The binder covers an exposed β-sheet edge on a phosphoesterase from Erysipelotrichales, together with a neighbouring hairpin. This surface offers free backbone groups for strand pairing, a patch of isoleucine and tyrosine side chains, and several charged residues.

Target sequence: MKIGIISDTHNVLRNDVLEELQTCDYILHAGDIMKEEILEKLKKTAPLIVVKGNNDYLMLNEEEYFTLAGYRFYMVHQIGEKKDVDFYIYGHSHRYECYIQNGVQYLNPGSCGRKRFSLPLTYIILILNPNGYEIIQKDVQ

Starting minibinder, 93 residues: MLREILVEMFRRLFSPGTRATYWYIGSGNVMIQVISEDPETGSHRLEVRARPNPEAPEEVVLEEPITAREEEVERKVDEVLEEVERVVEKALQ

Backbone model:
């Protein structure tokens, strides 16, 4: 199962990101979408799970729990309390982060939309297998 | 199996925009990562990291600089495969 993980698009959806997402089984968006037309474009590209960011006025849930390919996920825009899950997905800082803490895989894809604070634009491709998983760090051109 | 994983991890780094790949084994106790340091020269860094238990800090148990063009990936992987296999097997014990 191939999952595209993006966040903090801030009214920008770049063509190279969209092309990669078209090959994904699911898209996860950790918030700060802002424009409804971006949300609608993502929904037309692949099955979408999305949370509300601090700059969103769209009718979105603030957090999501879900299971994909037998793995348990928690997604929220701003990292907070620990959760008993396999994957903890968040955003907000626009900074790529990837680490394990107490058996939980924490992932911040960074921002793939608008360049801020001299940070690179990034996203994650997650590939789930029955015997393990692969995290692919992508830089946006 | 490990050979095929390593070959795939290196090949992904030749896809446009791919910076790094991370493969997790044994419920995350062992991780293999390959990071692109210079995509123009094919300079990469292979690391194997392990935790002796879930509460222990992650330790780098192997680090290899590898320079490979896309056509050289299989050969370069074969050059390090026995050492990677030994280190991974030891870390999973």

Binder residues 17 to 24, the first strand and the loop leading into it, run antiparallel to target residues 133 to 139. The binder's first helix lies alongside, and a later loop reaches target Ile100. Every structure here, and every gain, loss or tie, is a computational estimate rather than a measurement. Each design is compared with its parent, the best design up to that point.

## Design 1: positions 18 and 20

The binder takes glutamate in place of Thr18, which hydrogen-bonds to target Lys138, and serine in place of Ala20, whose backbone pairs with target Gln137. The pair is predicted to impair binding and is dropped. No reliable binding arrangement emerges, so there are no contacts to show which substitution is responsible.

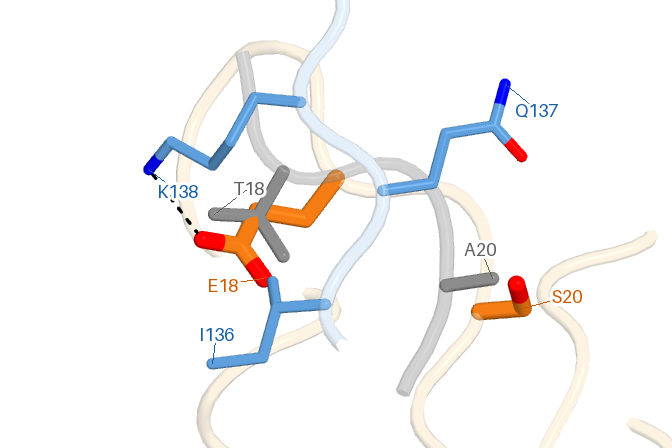
Glutamate in place of Thr18 and serine in place of Ala20 near target Gln137 and Lys138, with old side chains gray, new ones orange and target residues blue. In every panel, a dashed line is a polar contact in that particular model; the text counts only contacts that most of the models share.

## Design 2: positions 12 and 18

Here valine stands in place of Arg12, and isoleucine in place of Thr18, the partner of target Lys138. The arginine lies against target Glu134 and Ile136, forming a salt bridge with the former. This design is inferior by the score and cannot be placed with confidence. Neither new side chain can make polar bonds, which may be the difficulty.

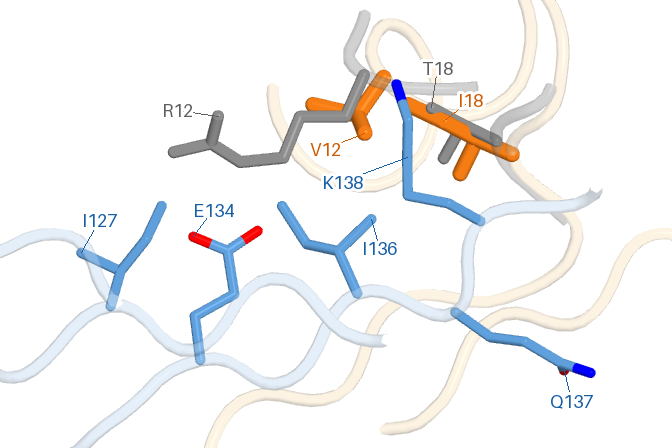
Valine in place of Arg12 and isoleucine in place of Thr18, with target Glu134, Ile136 and Lys138.

## Design 3: position 21

Leucine in place of Thr21 alters a strand residue resting on target Ile136. Predicted binding is essentially unchanged, and the parent stays. The binder sits differently, with the leucine against target Glu134, so one contact may simply replace another.

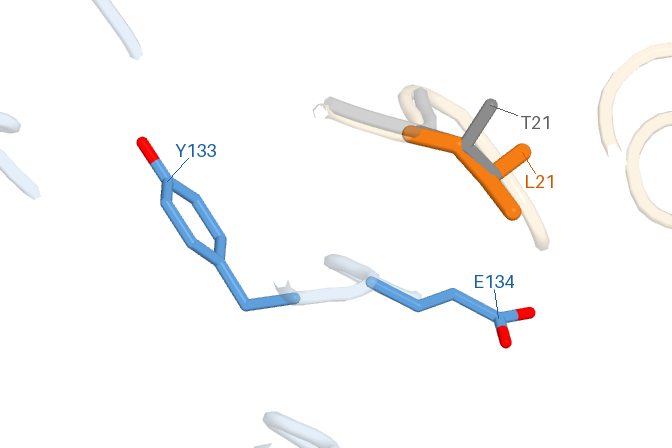
Leucine in place of Thr21 near target Tyr133 and Glu134, with the old binder laid onto the new pose.

## Design 4: positions 22 and 24

The strand receives asparagine in place of Tyr22 and glutamine in place of Tyr24. Tyr22 lies on target Ile135 and hydrogen-bonds to Gln137, while Tyr24 sits among target Ile100, Gln105, Tyr133 and Ile135, hydrogen-bonding to Gln105. The result is expected to be a stronger binder and becomes the parent.

Both positions keep their backbone bonds, to target Ile135 and Tyr133 respectively. Asn22 adds a side-chain bond to the Ile135 backbone, and Gln24 rests against Tyr133 alone. With so much packing lost, the contacts do not readily explain the gain; perhaps two large rings crowd this face of the strand.

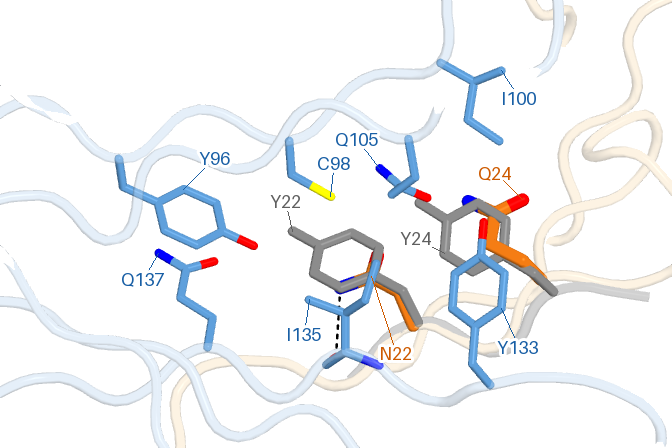
Asparagine in place of Tyr22 and glutamine in place of Tyr24, with target Ile100, Gln105, Tyr133 and Ile135.

## Design 5: positions 18 and 55

Tyrosine in place of Thr18, which bonds to target Lys138, comes with serine in place of Glu55, which only grazes target Asn102. Together they are predicted to destabilize the complex severely, and neither is kept. The binder's placement is uncertain, though a bulky ring may fit poorly in the loop before the strand.

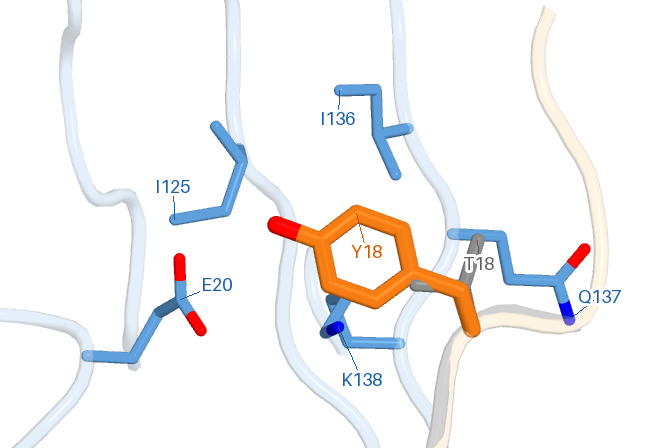
Tyrosine in place of Thr18 near target Ile136 and Lys138, with the variant laid onto the parent's pose.

## Design 6: position 22

Tyrosine returns in place of Asn22, whose backbone and side chain both bond to the backbone of target Ile135. This is expected to reduce affinity, so asparagine stays. The ring lies against Ile135 and the strand pairing holds, but the side-chain bond is gone. In this parent, packing apparently does not repay that loss.

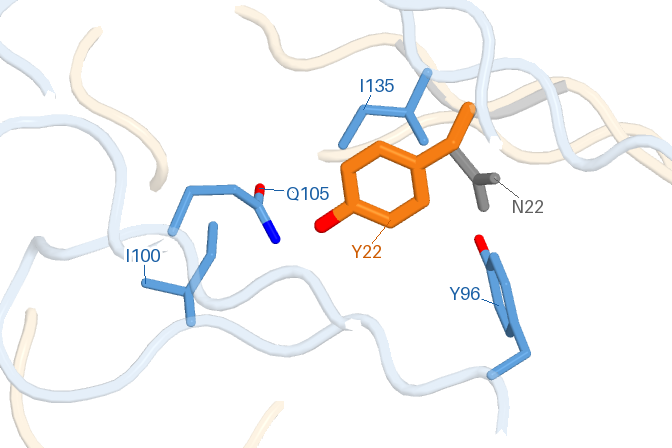
Tyrosine in place of Asn22, with target Tyr96, Ile100, Gln105 and Ile135.

## Design 7: positions 12 and 18

Phenylalanine in place of Arg12 and arginine in place of Thr18 change the partners of target Glu134 and Lys138. By the score, the design is far inferior to its parent. No dependable model of the complex results. Losing a salt bridge and putting a positive charge beside a lysine could both contribute.

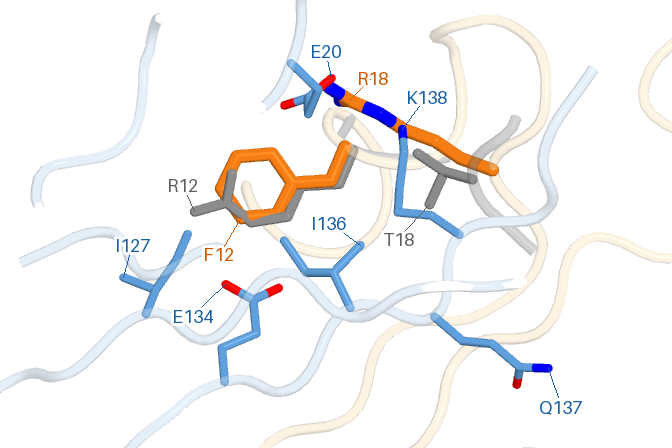
Phenylalanine in place of Arg12 and arginine in place of Thr18, laid onto the parent's pose near target Glu134, Ile136 and Lys138.

## Design 8: position 9

On the first helix, arginine goes in place of Met9, which just brushes target Glu134. The substitution is predicted to improve binding and is carried forward. Arg9 lies against Glu134 and forms a salt bridge, giving that carboxylate a second arginine partner. This seems to outweigh two lost hydrogen bonds, from the Asn22 side chain to target Ile135 and from the Gln24 backbone to target Tyr133.

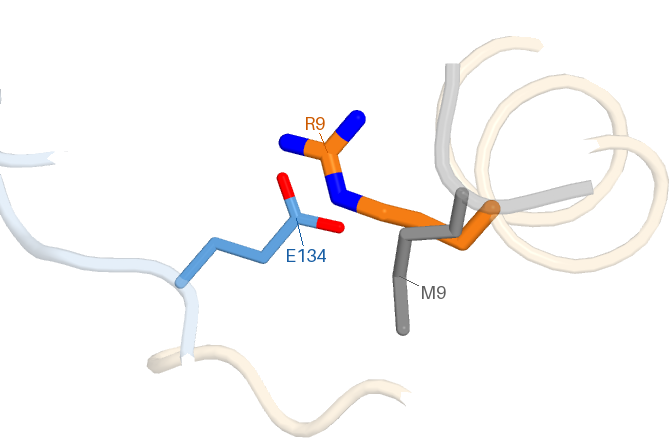
Arginine in place of Met9, beside target Glu134.

## Design 9: positions 17 and 18

The loop takes tyrosine in place of both Gly17, whose backbone pairs with target Asp139, and Thr18, which bonds to target Lys138. A much weaker binder is expected, and the parent stands. The model settles on no trustworthy arrangement. The loop may need glycine's conformational freedom, a compact residue at 18, or both.

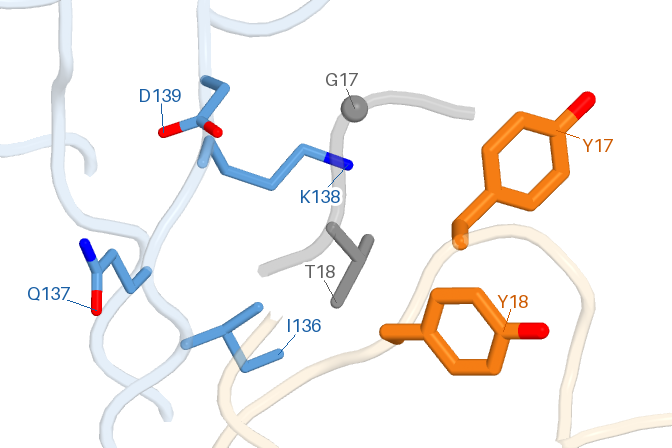
Tyrosines in place of Gly17 and Thr18, laid onto the parent's pose near target Lys138 and Asp139.

## Design 10: positions 51 and 54

This design has lysine in place of Arg51, which leans on target Ile100, and leucine in place of Pro54, whose backbone bonds to target Gly103. The combination is predicted to destabilize the complex and is set aside. Lys51 only skims Ile100 and Gly103, and Leu54 makes no lasting contact. The loop's looser hold probably costs more than is gained by a new bond from Thr21 to the backbone of target Ile135.

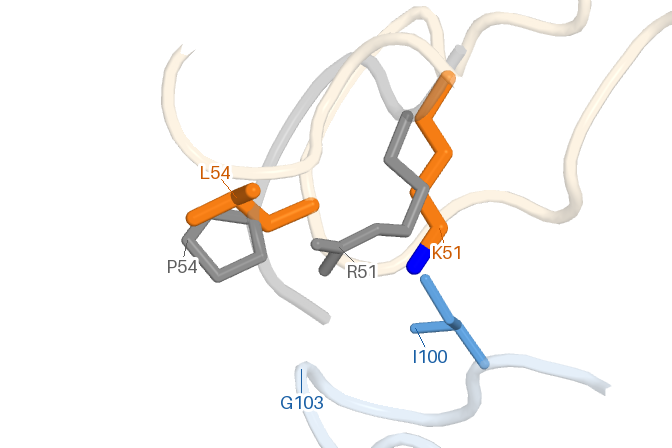
Lysine in place of Arg51 and leucine in place of Pro54, with target Ile100 and Gly103.

## Design 11: positions 20 and 22

Serine in place of Ala20 accompanies tyrosine in place of Asn22. In this parent, the old residues make only backbone bonds, to target Gln137 and Ile135 respectively. The pair is expected to enhance affinity, and both are kept.

The pairing persists, while Ser20 adds a hydrogen bond to Gln137 and Tyr22 covers Ile135. It is tempting to credit serine, since tyrosine alone is inferior in design 6. However, Asn22 has since lost its side-chain bond and may now be cheaper to replace, so the contributions cannot be separated.

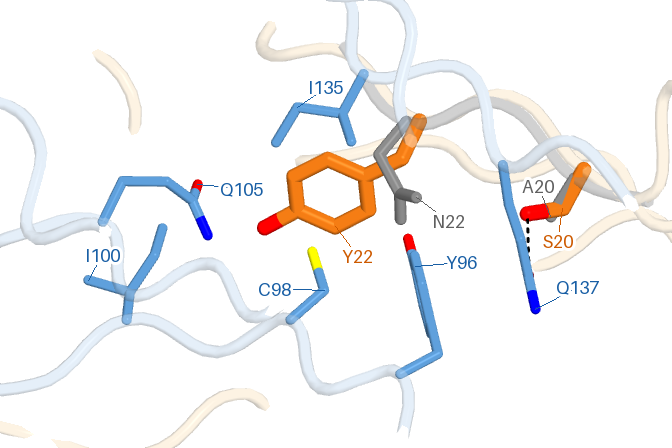
Serine in place of Ala20 and tyrosine in place of Asn22, with target Cys98, Ile135 and Gln137.

## Design 12: positions 23 and 24

Next come phenylalanine in place of Trp23, which rests on target Glu134, and proline in place of Gln24, which rests on target Tyr133. The design is superior by the score and becomes the parent. Both contacts survive, and binder Tyr22 and Met31 now reach target Cys98 and Ile100 respectively. Smaller side chains may let the sheet settle closer. Proline lacks a backbone NH, but that may matter little, as position 24 has already lost its backbone bond.

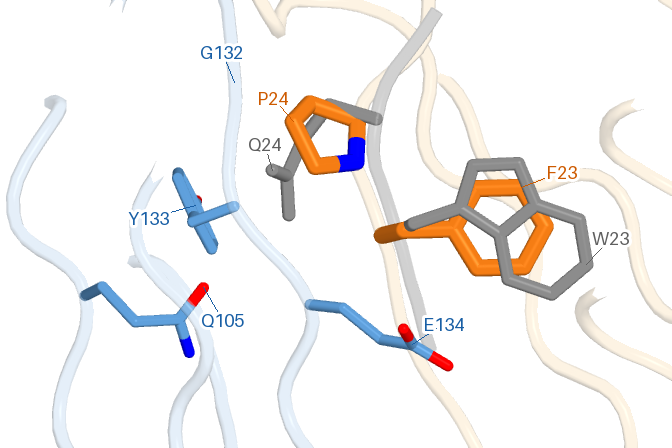
Phenylalanine in place of Trp23 and proline in place of Gln24, with target Tyr133 and Glu134.

## Design 13: position 51

Lysine in place of Arg51, which lies against target Ile100, now appears alone. It is predicted to impair binding, so arginine remains. Binder Lys51 and Glu58 both hydrogen-bond to the Ile100 backbone, but the arginine's packing is lost. Because the charge is conserved, the broad guanidinium group is probably what counts.

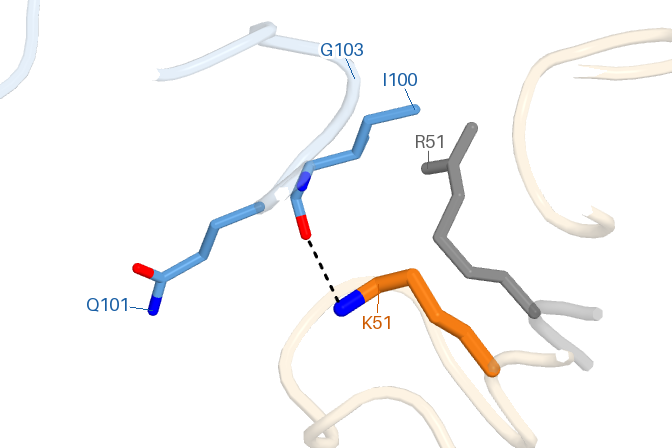
Lysine in place of Arg51, with target Ile100, Gln101 and Gly103.

## Design 14: position 20

Histidine goes in place of Ser20, which bonds to target Gln137 through both backbone and hydroxyl. The expectation is a weaker binder, and serine stays. His20 keeps the backbone pairing, bonds to target Tyr96 and presses against Tyr96, Cys98 and Gln137, while Tyr22 gains contact with target Gln105. These added contacts do not explain the result, although losing the hydroxyl bond or partly burying a polar ring may be costly.

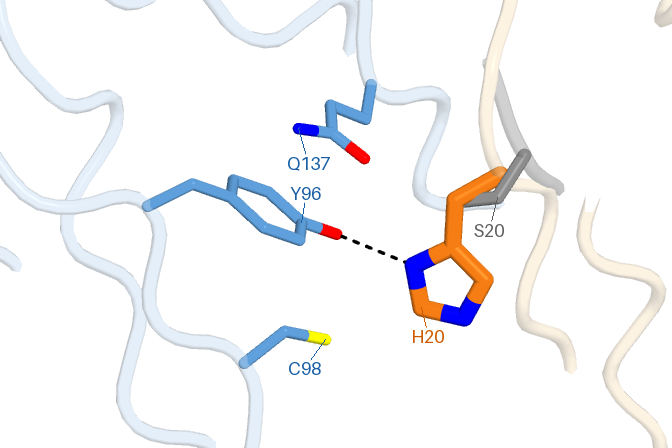
Histidine in place of Ser20, with target Tyr96, Cys98 and Gln137.

## Design 15: position 23

Lysine in place of Phe23 puts a charge where a ring meets target Glu134. This is predicted to destabilize the complex and is not retained. Lys23 still touches Glu134 and bonds to the backbone of target Tyr133, but forms no salt bridge. Binder Thr18, Pro24 and Glu58 gain packing, whereas Arg12 loses its packing against Glu134 and Thr21 its hydrogen bond to it. The ring may help organize these neighbours around the glutamate.

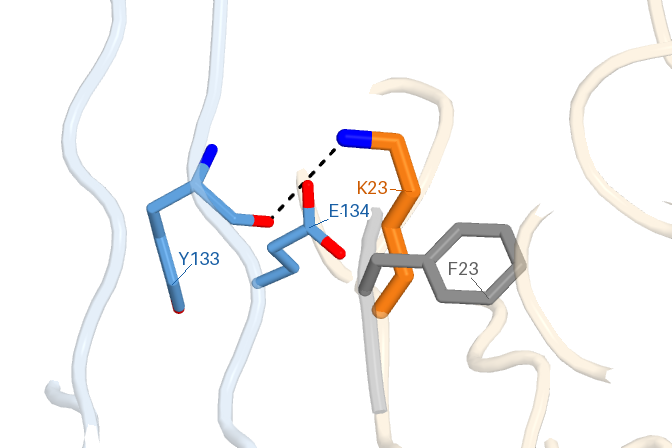
Lysine in place of Phe23, with target Tyr133 and Glu134.

## Design 16: positions 18 and 70

Aspartate in place of Thr18, the partner of target Lys138, is combined with proline in place of Glu70, a second-helix residue with no persistent target contact. The pair is expected to reduce affinity sharply and is dropped. Asp18 lies against Lys138 and forms a salt bridge, and Pro70 makes no steady contact, so the interface offers no clear explanation. Proline may disrupt the helix, or aspartate may suit the loop poorly.

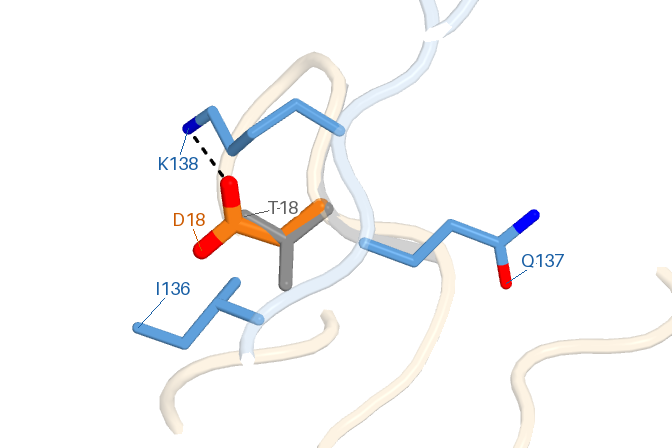
Aspartate in place of Thr18, with target Ile136, Gln137 and Lys138.

## Design 17: position 12

Isoleucine stands in place of Arg12, which touches target Ile136 and forms a salt bridge with Glu134. The design is inferior by the score, leaving the parent unchanged. Ile12 keeps only the Ile136 contact, suggesting that the link to Glu134 matters even with Arg9 present.

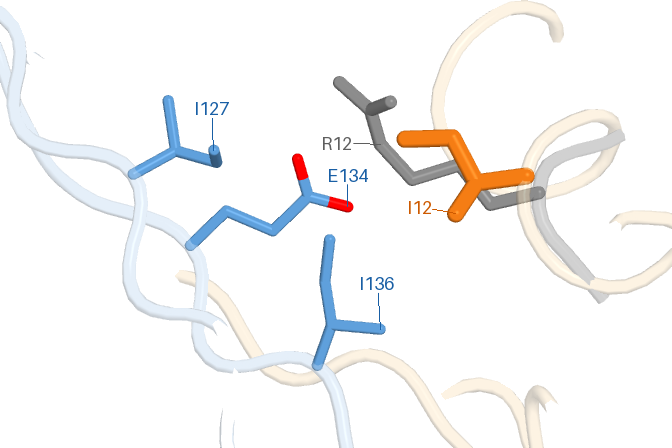
Isoleucine in place of Arg12, with target Ile127, Glu134 and Ile136.

## What the target wants

The best overall is design 12, far superior to the start by the score and with a confidently predicted interface. It differs from the start by Arg9, Ser20, Phe23 and Pro24.

Final sequence: MLREILVERFRRLFSPGTRSTYFPIGSGNVMIQVISEDPETGSHRLEVRARPNPEAPEEVVLEEPITAREEEVERKVDEVLEEVERVVEKALQ

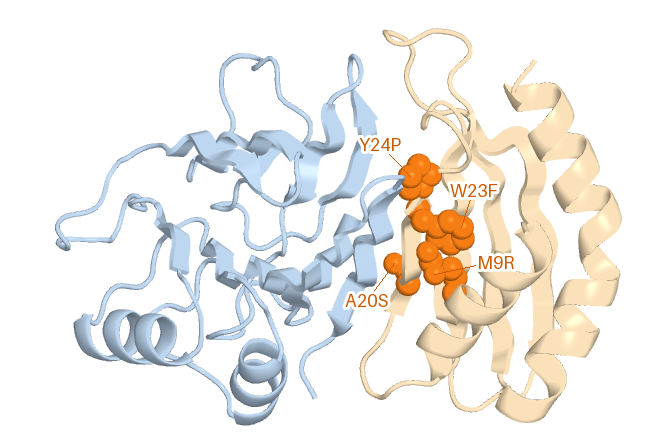
The final complex, with the target pale blue, the binder pale orange and side chains that differ from the start as orange spheres.

The predictions favor a binder that extends the target's sheet, pairing the backbone of Gly17, Arg19, Ser20 and Tyr22 with target Asp139, Gln137 and Ile135, while Arg19 adds a salt bridge to Asp139. Around target Glu134, they favor arginines at binder positions 9 and 12 and an aromatic ring at 23. A small hydroxyl residue at 20 works together with tyrosine at 22, as does proline at 24 with phenylalanine at 23, though the preference at 22 depends on context. Binder Met31 and Arg51 cover target Ile100.

The predictions disfavor hydrophobic replacements for Arg12, histidine at 20, and lysine at 23 or 51. They also argue for keeping Gly17 and Thr18: every design that replaces the threonine is inferior, although each carries a second substitution that could share the blame.